User: An arginine on a helix stands out in the binding site of my target, a DUF4224 domain-containing protein from Comamonadaceae.

The target sequence: MSDLTLSPDEIAAITGYRSSTRQLNQLHARGFVRAYIGPRGVVLERAHYEAVCRGEYDKRPERKAANLDFLRVGRSVA

The starting nanobody: QVQLQESGGGLVQAGGSLRLSCAASGTTDNIADTGWYRQAPGKERELVASITRGGFIYYADSVKGRFTISRDNAKNTVYLQMNSLKPEDTAVYYCAVWEDDPENPDVDDVYWGQGTQVTVSS

Predicted complex (target, then binder):
Amino acid sequence: MSDLTLSPDEIAAITGYRSSTRQLNQLHARGFVRAYIGPRGVVLERAHYEAVCRGEYDKRPERKAANLDFLRVGRSVA
Amino acid sequence: QVQLQESGGGLVQAGGSLRLSCAASGTTDNIADTGWYRQAPGKERELVASITRGGFIYYADSVKGRFTISRDNAKNTVYLQMNSLKPEDTAVYYCAVWEDDPENPDVDDVYWGQGTQVTVSS
């Protein structure tokens, strides 16, 4: 019944934005870490959306934090 | 009026490496959401890798572990390091930058480079 990804209208409805950059930023802040901007706009898998909304998706933060630590945030103000 | 200049493409043998650069010039003070896309002959353009304003990185499954996106904010430049290249990676690679309008949050501008050819021979 459901398509594999949310439609553009569904993404606009759940985010309240038409801008792809603002849609993606909000989705990431709400835990939709698999969302990205494809050539035709934001892509969000329906299974991922449903899992996050029902609280069934584990939040596994180690992948992102390690990348940011490598960028040496503390040196940026020198 | 943002201008994107891609460089670093070329011909390389399978297993080799290339580093693509996308330098933004014109009026961009901030690195916005940036991505590398590719289009092979007879196929649709697809995302390869992206990095958001906040530093979140995404890779297509076909390139995970082989490609690395990075950003140098001081140079307004985004890089794509491509290792372990395969003939299937042959395509025109484009960078794109999304820039939001701070006075109109329902609009963003998309800028595309002209593309750089990557050819991986077997």

How do they meet?

Advisor: That arginine is target R22, which pairs with D100 in the binder's CDR3 loop. Binder CDR2 and framework residues cover target H28, V33 and Y36 through P39. Numbering runs sequentially along each chain, without an antibody scheme. All structures and outcomes here are computed predictions, not measurements. Each step mutates the baseline, meaning the best binder so far, and is compared with it.

User: Binder F56 rests on target H28 and V33, and binder Y58 on target Y36. In which direction does F56→D + Y58→W push binding?

Advisor: Sharply downward, in the prediction. No reliable pose emerges, so there are no new contacts to read. A charge beside nonpolar target V33 may be costly, though the bulkier tryptophan could also contribute.

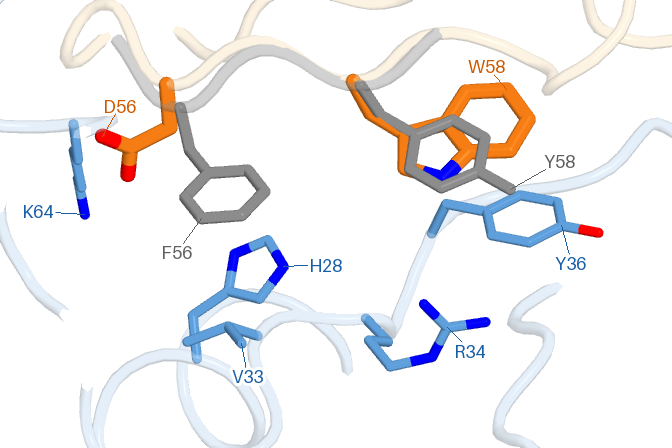
F56→D + Y58→W overlaid on the baseline pose, with old side chains gray, new ones orange, and target residues including H28, V33 and Y36 blue. Each close-up shows one of several predicted models, with close polar atoms joined by dashes; the text counts only contacts that most of the models share.

User: In CDR3, P105 lies against target Y17 and R22, while D106 grazes target R18 and S19. Would P105→Y + D106→E hurt how the binder sticks?

Advisor: Yes, it's predicted to hurt, and the binder's placement is uncertain. Proline restricts the backbone, so replacing it may loosen the loop.

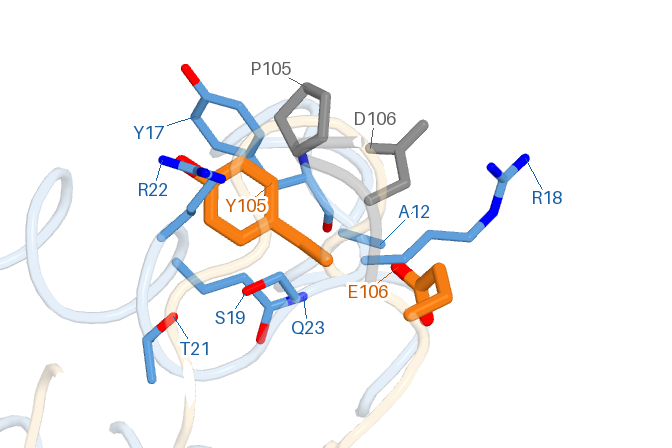
P105→Y + D106→E on the baseline pose, near target Y17, R18, S19 and R22.

User: Binder Y58 meets target Y36, and W98 in CDR3 touches target T21 and I37. Can Y58→M + W98→F out-bind the baseline?

Advisor: No, it is expected to fall short. There is no dependable pose, but removing one ring and shrinking another plausibly leaves less surface for packing.

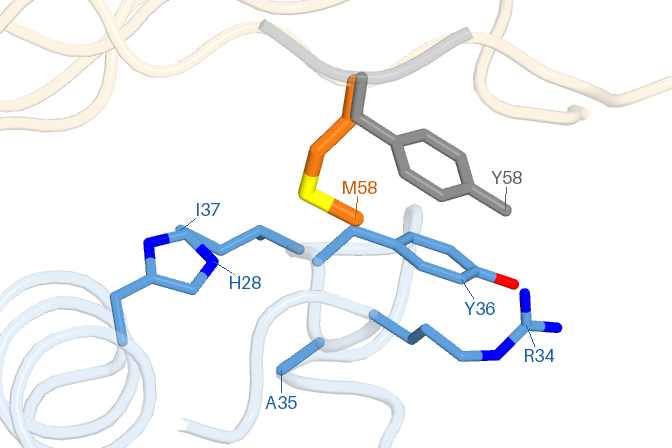
Y58→M on the baseline pose, near target R34, A35 and Y36.

User: Binder F56 covers target H28 and V33, and binder D106 skims target R18 and S19. Is F56→L + D106→E expected to keep, gain or lose binding?

Advisor: Likely to lose a great deal, with no clear docking position. Leucine is still hydrophobic, so the flat ring may matter, but D106→E appears in an earlier loss too and could share the blame.

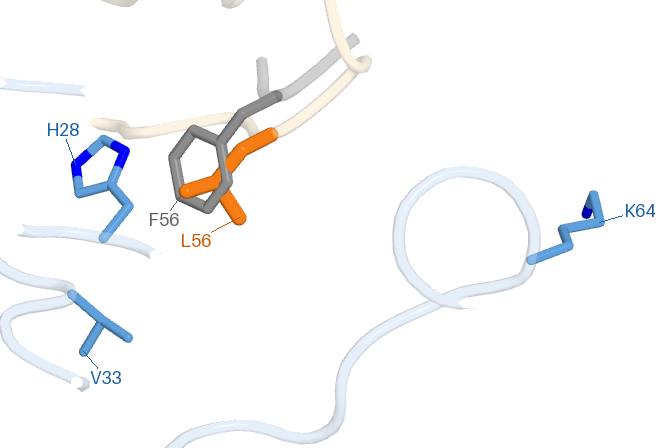
F56→L beside target H28 and V33.

User: Take binder P105 again, on target Y17 and R22, and its lightly engaged neighbor D106. Were the binder to carry P105→V + D106→Y, how would it fare?

Advisor: Likely far worse than the baseline. The complex is unresolved, so I can only infer that losing the proline's constraint, or an acid near the target's arginines, unsettles CDR3.

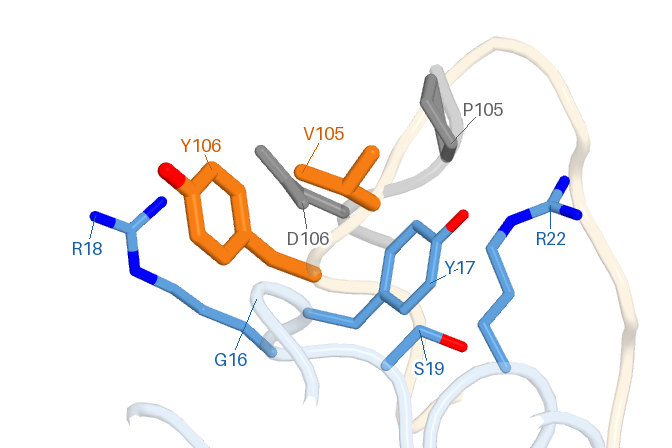
P105→V + D106→Y on the baseline pose, near target Y17, R18 and R22.

User: Binder Y58 and W98 lay their rings on target Y36 and on target T21 and I37, respectively. Which way does Y58→G + W98→N push binding?

Advisor: Steeply downward, as modelled, leaving no trustworthy pose. The drop exceeds that for methionine and phenylalanine here, which suggests a need for hydrophobic bulk at one or both positions.

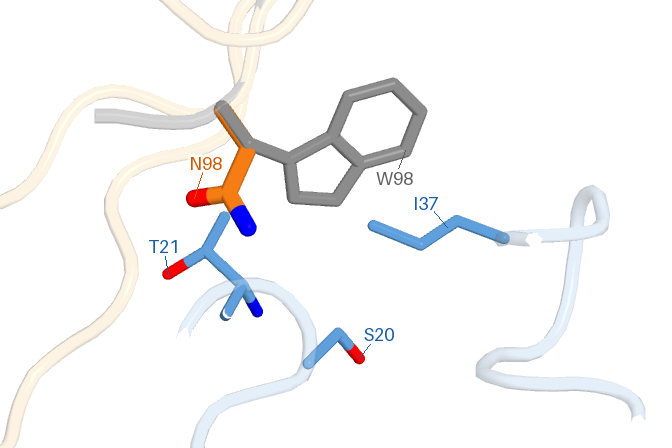
W98→N on the baseline pose, near target S20, T21 and I37.

User: D108 in CDR3 hydrogen-bonds to target S19 and the backbone of target S20, while binder F56 sits on target H28 and V33. Would F56→L + D108→F hurt?

Advisor: Yes, it's predicted to hurt badly, and the new contacts are unknown. Phenylalanine cannot make aspartate's hydrogen bonds, though the simultaneous loss of the ring at 56 clouds the cause.

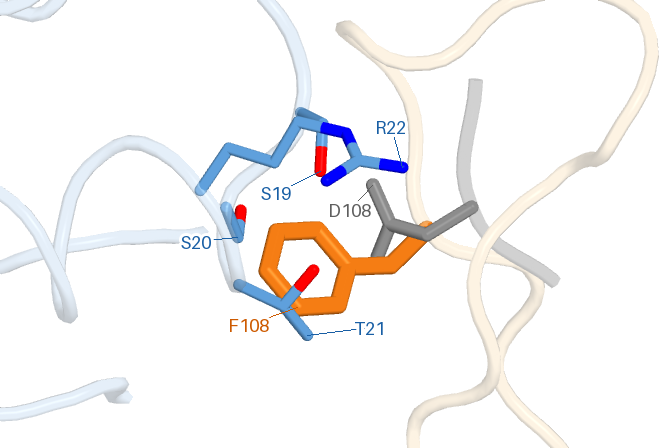
D108→F on the baseline pose, near target S19, S20 and T21.

User: Binder D100 forms a salt bridge with target R22, and the backbone of binder D101 hydrogen-bonds to that arginine. Can D100→G + D101→E beat the baseline?

Advisor: No, its predicted binding falls far short, without a settled pose. Glycine removes the acid that pairs with R22, and a glutamate next door apparently does not compensate.

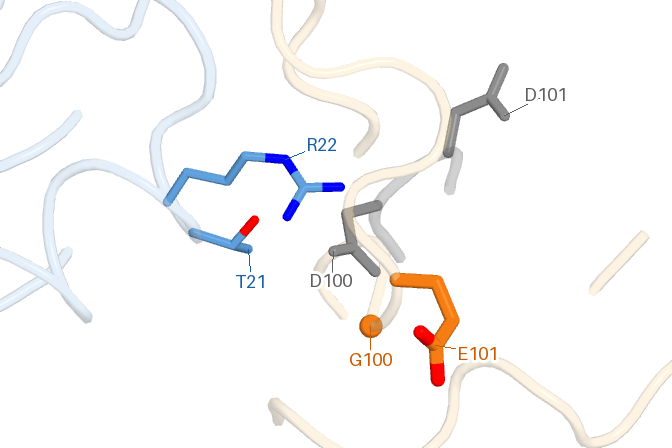
D100→G + D101→E on the baseline pose, near target T21 and R22.

User: G54 in CDR2 has no lasting target contact, and binder D101 reaches target R22 through its backbone. Should G54→L + D101→E keep, gain or lose binding?

Advisor: Likely lose it to a clear degree. The placement is uncertain, and the old contacts don't explain the loss.

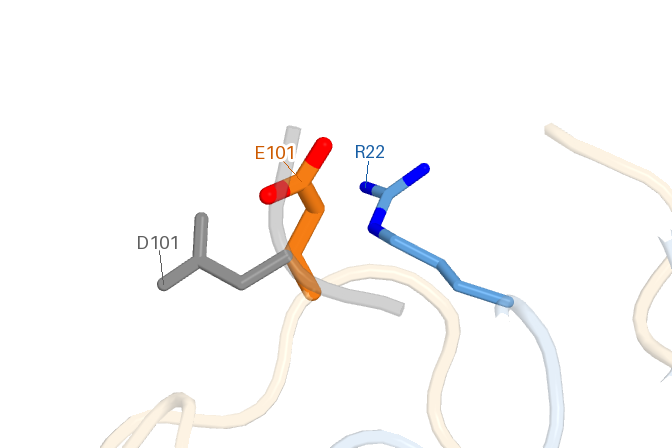
D101→E on the baseline pose, near target R22.

User: D33 in CDR1 touches target T21, and binder D108 bonds to target S19 and S20. How would a binder carrying D33→E + D108→Y fare?

Advisor: Likely worse, so the starting design remains the baseline. No firm pose is available, but as with phenylalanine, a ring at 108 may suit the target's serines poorly.

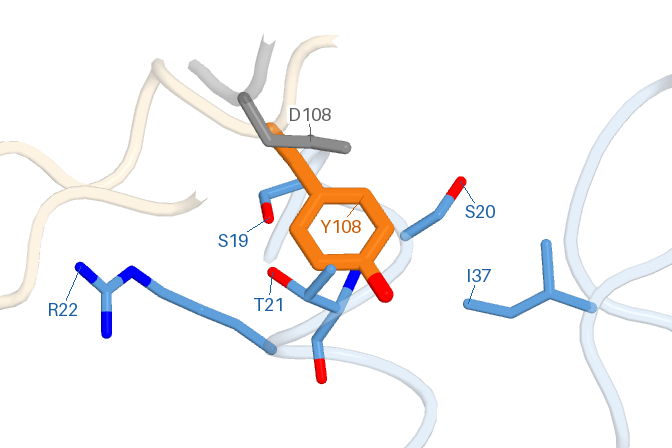
D108→Y on the baseline pose, near target S19, S20 and T21.

User: With binder D33 against target T21 and binder Y58 against target Y36, in which direction does D33→L + Y58→F move binding?

Advisor: Strongly upward, by prediction, and both mutations enter the baseline. Binder L33 now nestles against target I37, and binder F58 contacts target R34 as well as Y36. Binder A32 takes up the contact with target T21, although binder K64 comes near the similarly charged target R34.

Leucine plausibly gives I37 a hydrophobic partner where an acid is costly to bury, while phenylalanine keeps the ring and sheds only a hydroxyl. Neither mutation appears alone, so the credit belongs to the pair.

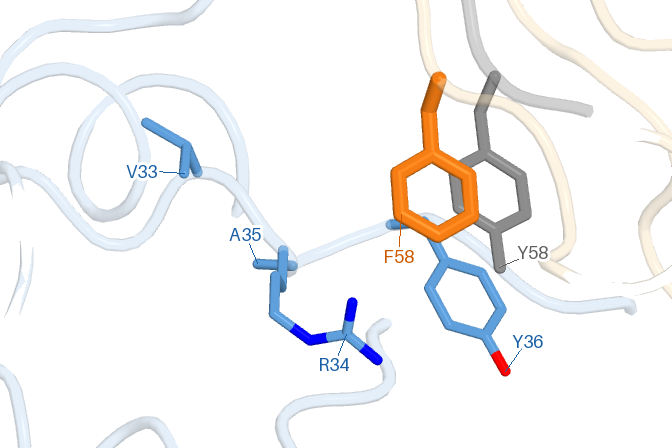
Y58→F beside target V33, R34, A35 and Y36.

User: Binder F56 now touches target H28, V33 and E62. Binder D108 lies against target S19 and hydrogen-bonds to target S20 and T21. Would F56→H + D108→E hurt?

Advisor: Yes, weaker binding is expected. The pose shifts, and binder H56 retains only target H28. Binder E108 bonds to target S20 but no longer to T21, while binder W98 slides from target S20 to T21. The more polar histidine may cover the patch less well, and the longer acid may displace the loop.

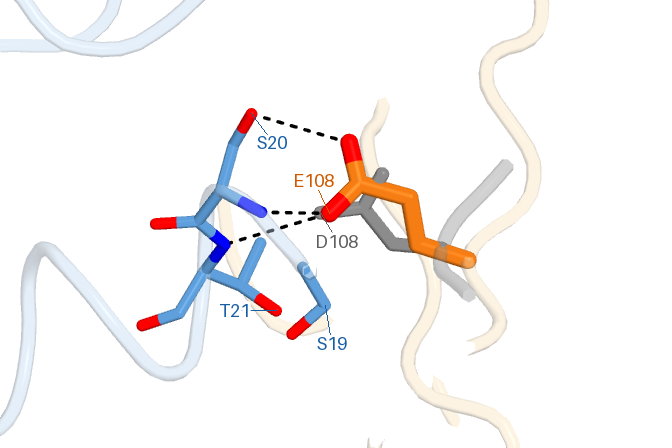
D108→E beside target S19, S20 and T21.

User: In CDR3, D101 has its backbone bond to target R22, which binder N104 only brushes. Can D101→N + N104→G out-bind the baseline?

Advisor: Yes, it is predicted to, and both mutations carry forward. The pose shifts, with the backbones of binder N101 and G104 both bonding to target R22. Binder D106 gains packing against target Y17 and hydrogen bonds to the backbone of target R18 and S19. In exchange, binder D108 gives up its packing on target S19 and its bonds to target T21.

Glycine permits unusual backbone angles, and asparagine removes a charge from a very acidic loop. Either could help CDR3 close around the arginine.

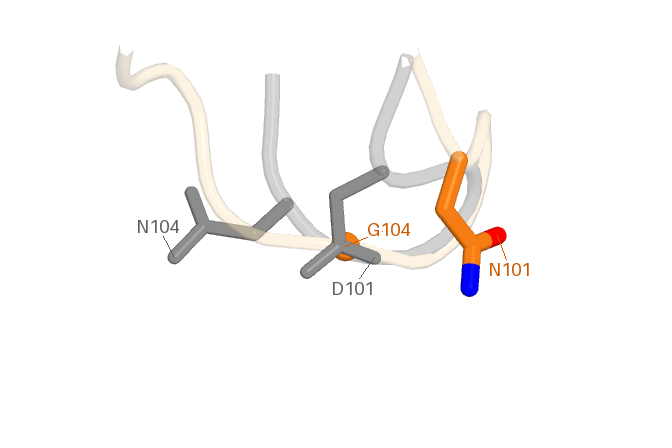
D101→N + N104→G, with no target residue near enough to be drawn.

User: Binder G104 now bonds to target R22, and binder D108 to target S20. Is G104→E + D108→G expected to keep, gain or lose binding?

Advisor: Likely to lose heavily, with no convincing pose. Glutamate may disfavor the turn that glycine allows, and position 108 is left without a side chain to accept hydrogen bonds.

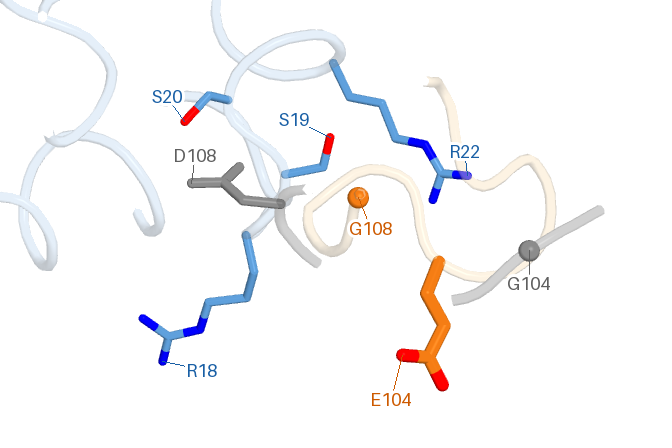
G104→E + D108→G on the baseline pose, near target R18, S19, S20 and R22.

User: Binder F58 leans on target R34 and Y36. Binder D106 engages target Y17 through S19 and forms a salt bridge with target R22. How would F58→K + D106→W fare?

Advisor: Likely far worse than the baseline. In a shifted pose, binder K58 keeps only target Y36, and binder W106 finds no stable partner. Binder N101 and G104 lose their bonds to target R22, though binder P102 now touches it and N101 bonds to target S19. Removing the acid probably disrupts the loop's hold on R22, and lysine may be repelled by target R34.

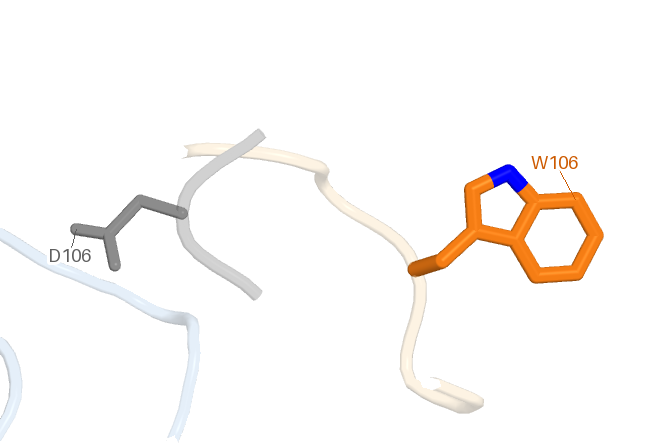
D106→W with the baseline binder laid onto the new pose and no target residue near enough to be drawn.

User: In CDR3, E99 scarcely reaches target T21, while D100 pairs with target R22. Which way does E99→M + D100→Q push binding?

Advisor: Downward, according to the prediction. Binder M99 has no consistent contact, and binder Q100 hydrogen-bonds to target T21. The salt bridge from 100 disappears along with the bonds from binder N101 and G104 to target R22, while binder D106 and D108 add bonds to target S19. Together with the earlier glycine variant, this suggests that the charge at 100 helps hold the arginine within the loop.

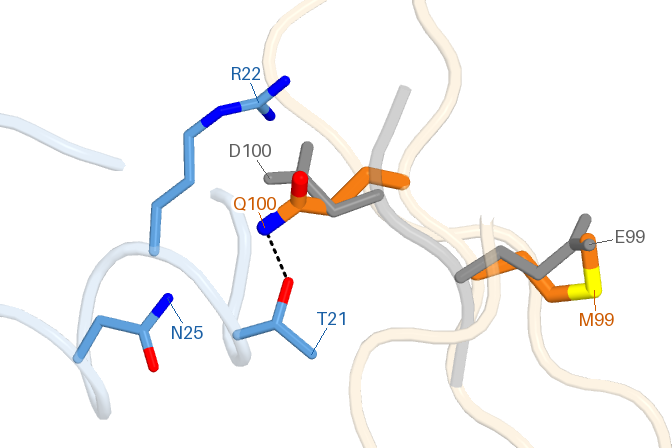
E99→M + D100→Q with the baseline binder laid onto the new pose, near target T21, R22 and N25.

User: Which design comes out best overall?

Advisor: The one carrying D33→L + Y58→F + D101→N + N104→G. It is predicted to bind far better than the start, with a confidently modelled interface.

Its sequence: QVQLQESGGGLVQAGGSLRLSCAASGTTDNIALTGWYRQAPGKERELVASITRGGFIFYADSVKGRFTISRDNAKNTVYLQMNSLKPEDTAVYYCAVWEDNPEGPDVDDVYWGQGTQVTVSS

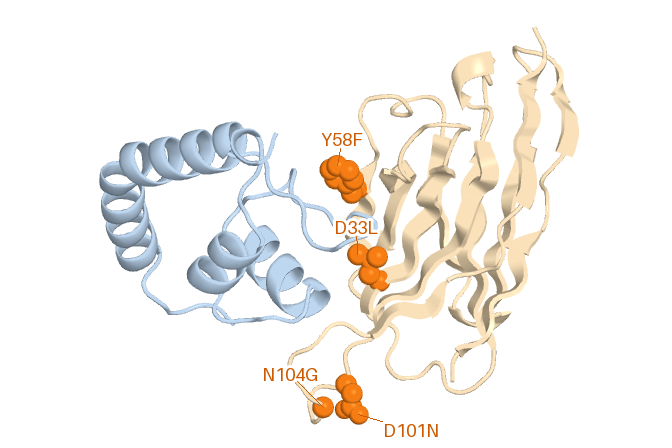
The whole final complex, with the target pale blue, the binder pale orange and side chains that differ from the start as orange spheres.

User: What does this target want from a binder?

Advisor: The mutations all come in pairs, so preferences at single positions are inferences. Around target Y17 through R22, the predictions favor a CDR3 with aspartates at 100, 106 and 108. The first two pair with target R22, and the third bonds to target S20. Binder N101 and G104 offer their backbones to the arginine, and P105 may help shape that loop.

Across the rest of the site, they favor hydrophobic side chains: binder L33 and W98 on target I37, binder F56 on target H28 and V33, and binder F58 on target R34 and Y36. The unmutated framework adds support, with Y37, R45, L47 and W112 along target Y36 through P39, and binder E44 paired with target R40.

The predictions argue against swapping those three aspartates for rings or other neutral residues, lengthening the acids at 106 and 108, shrinking W98, replacing P105 or F56, or giving up the phenyl ring at 58.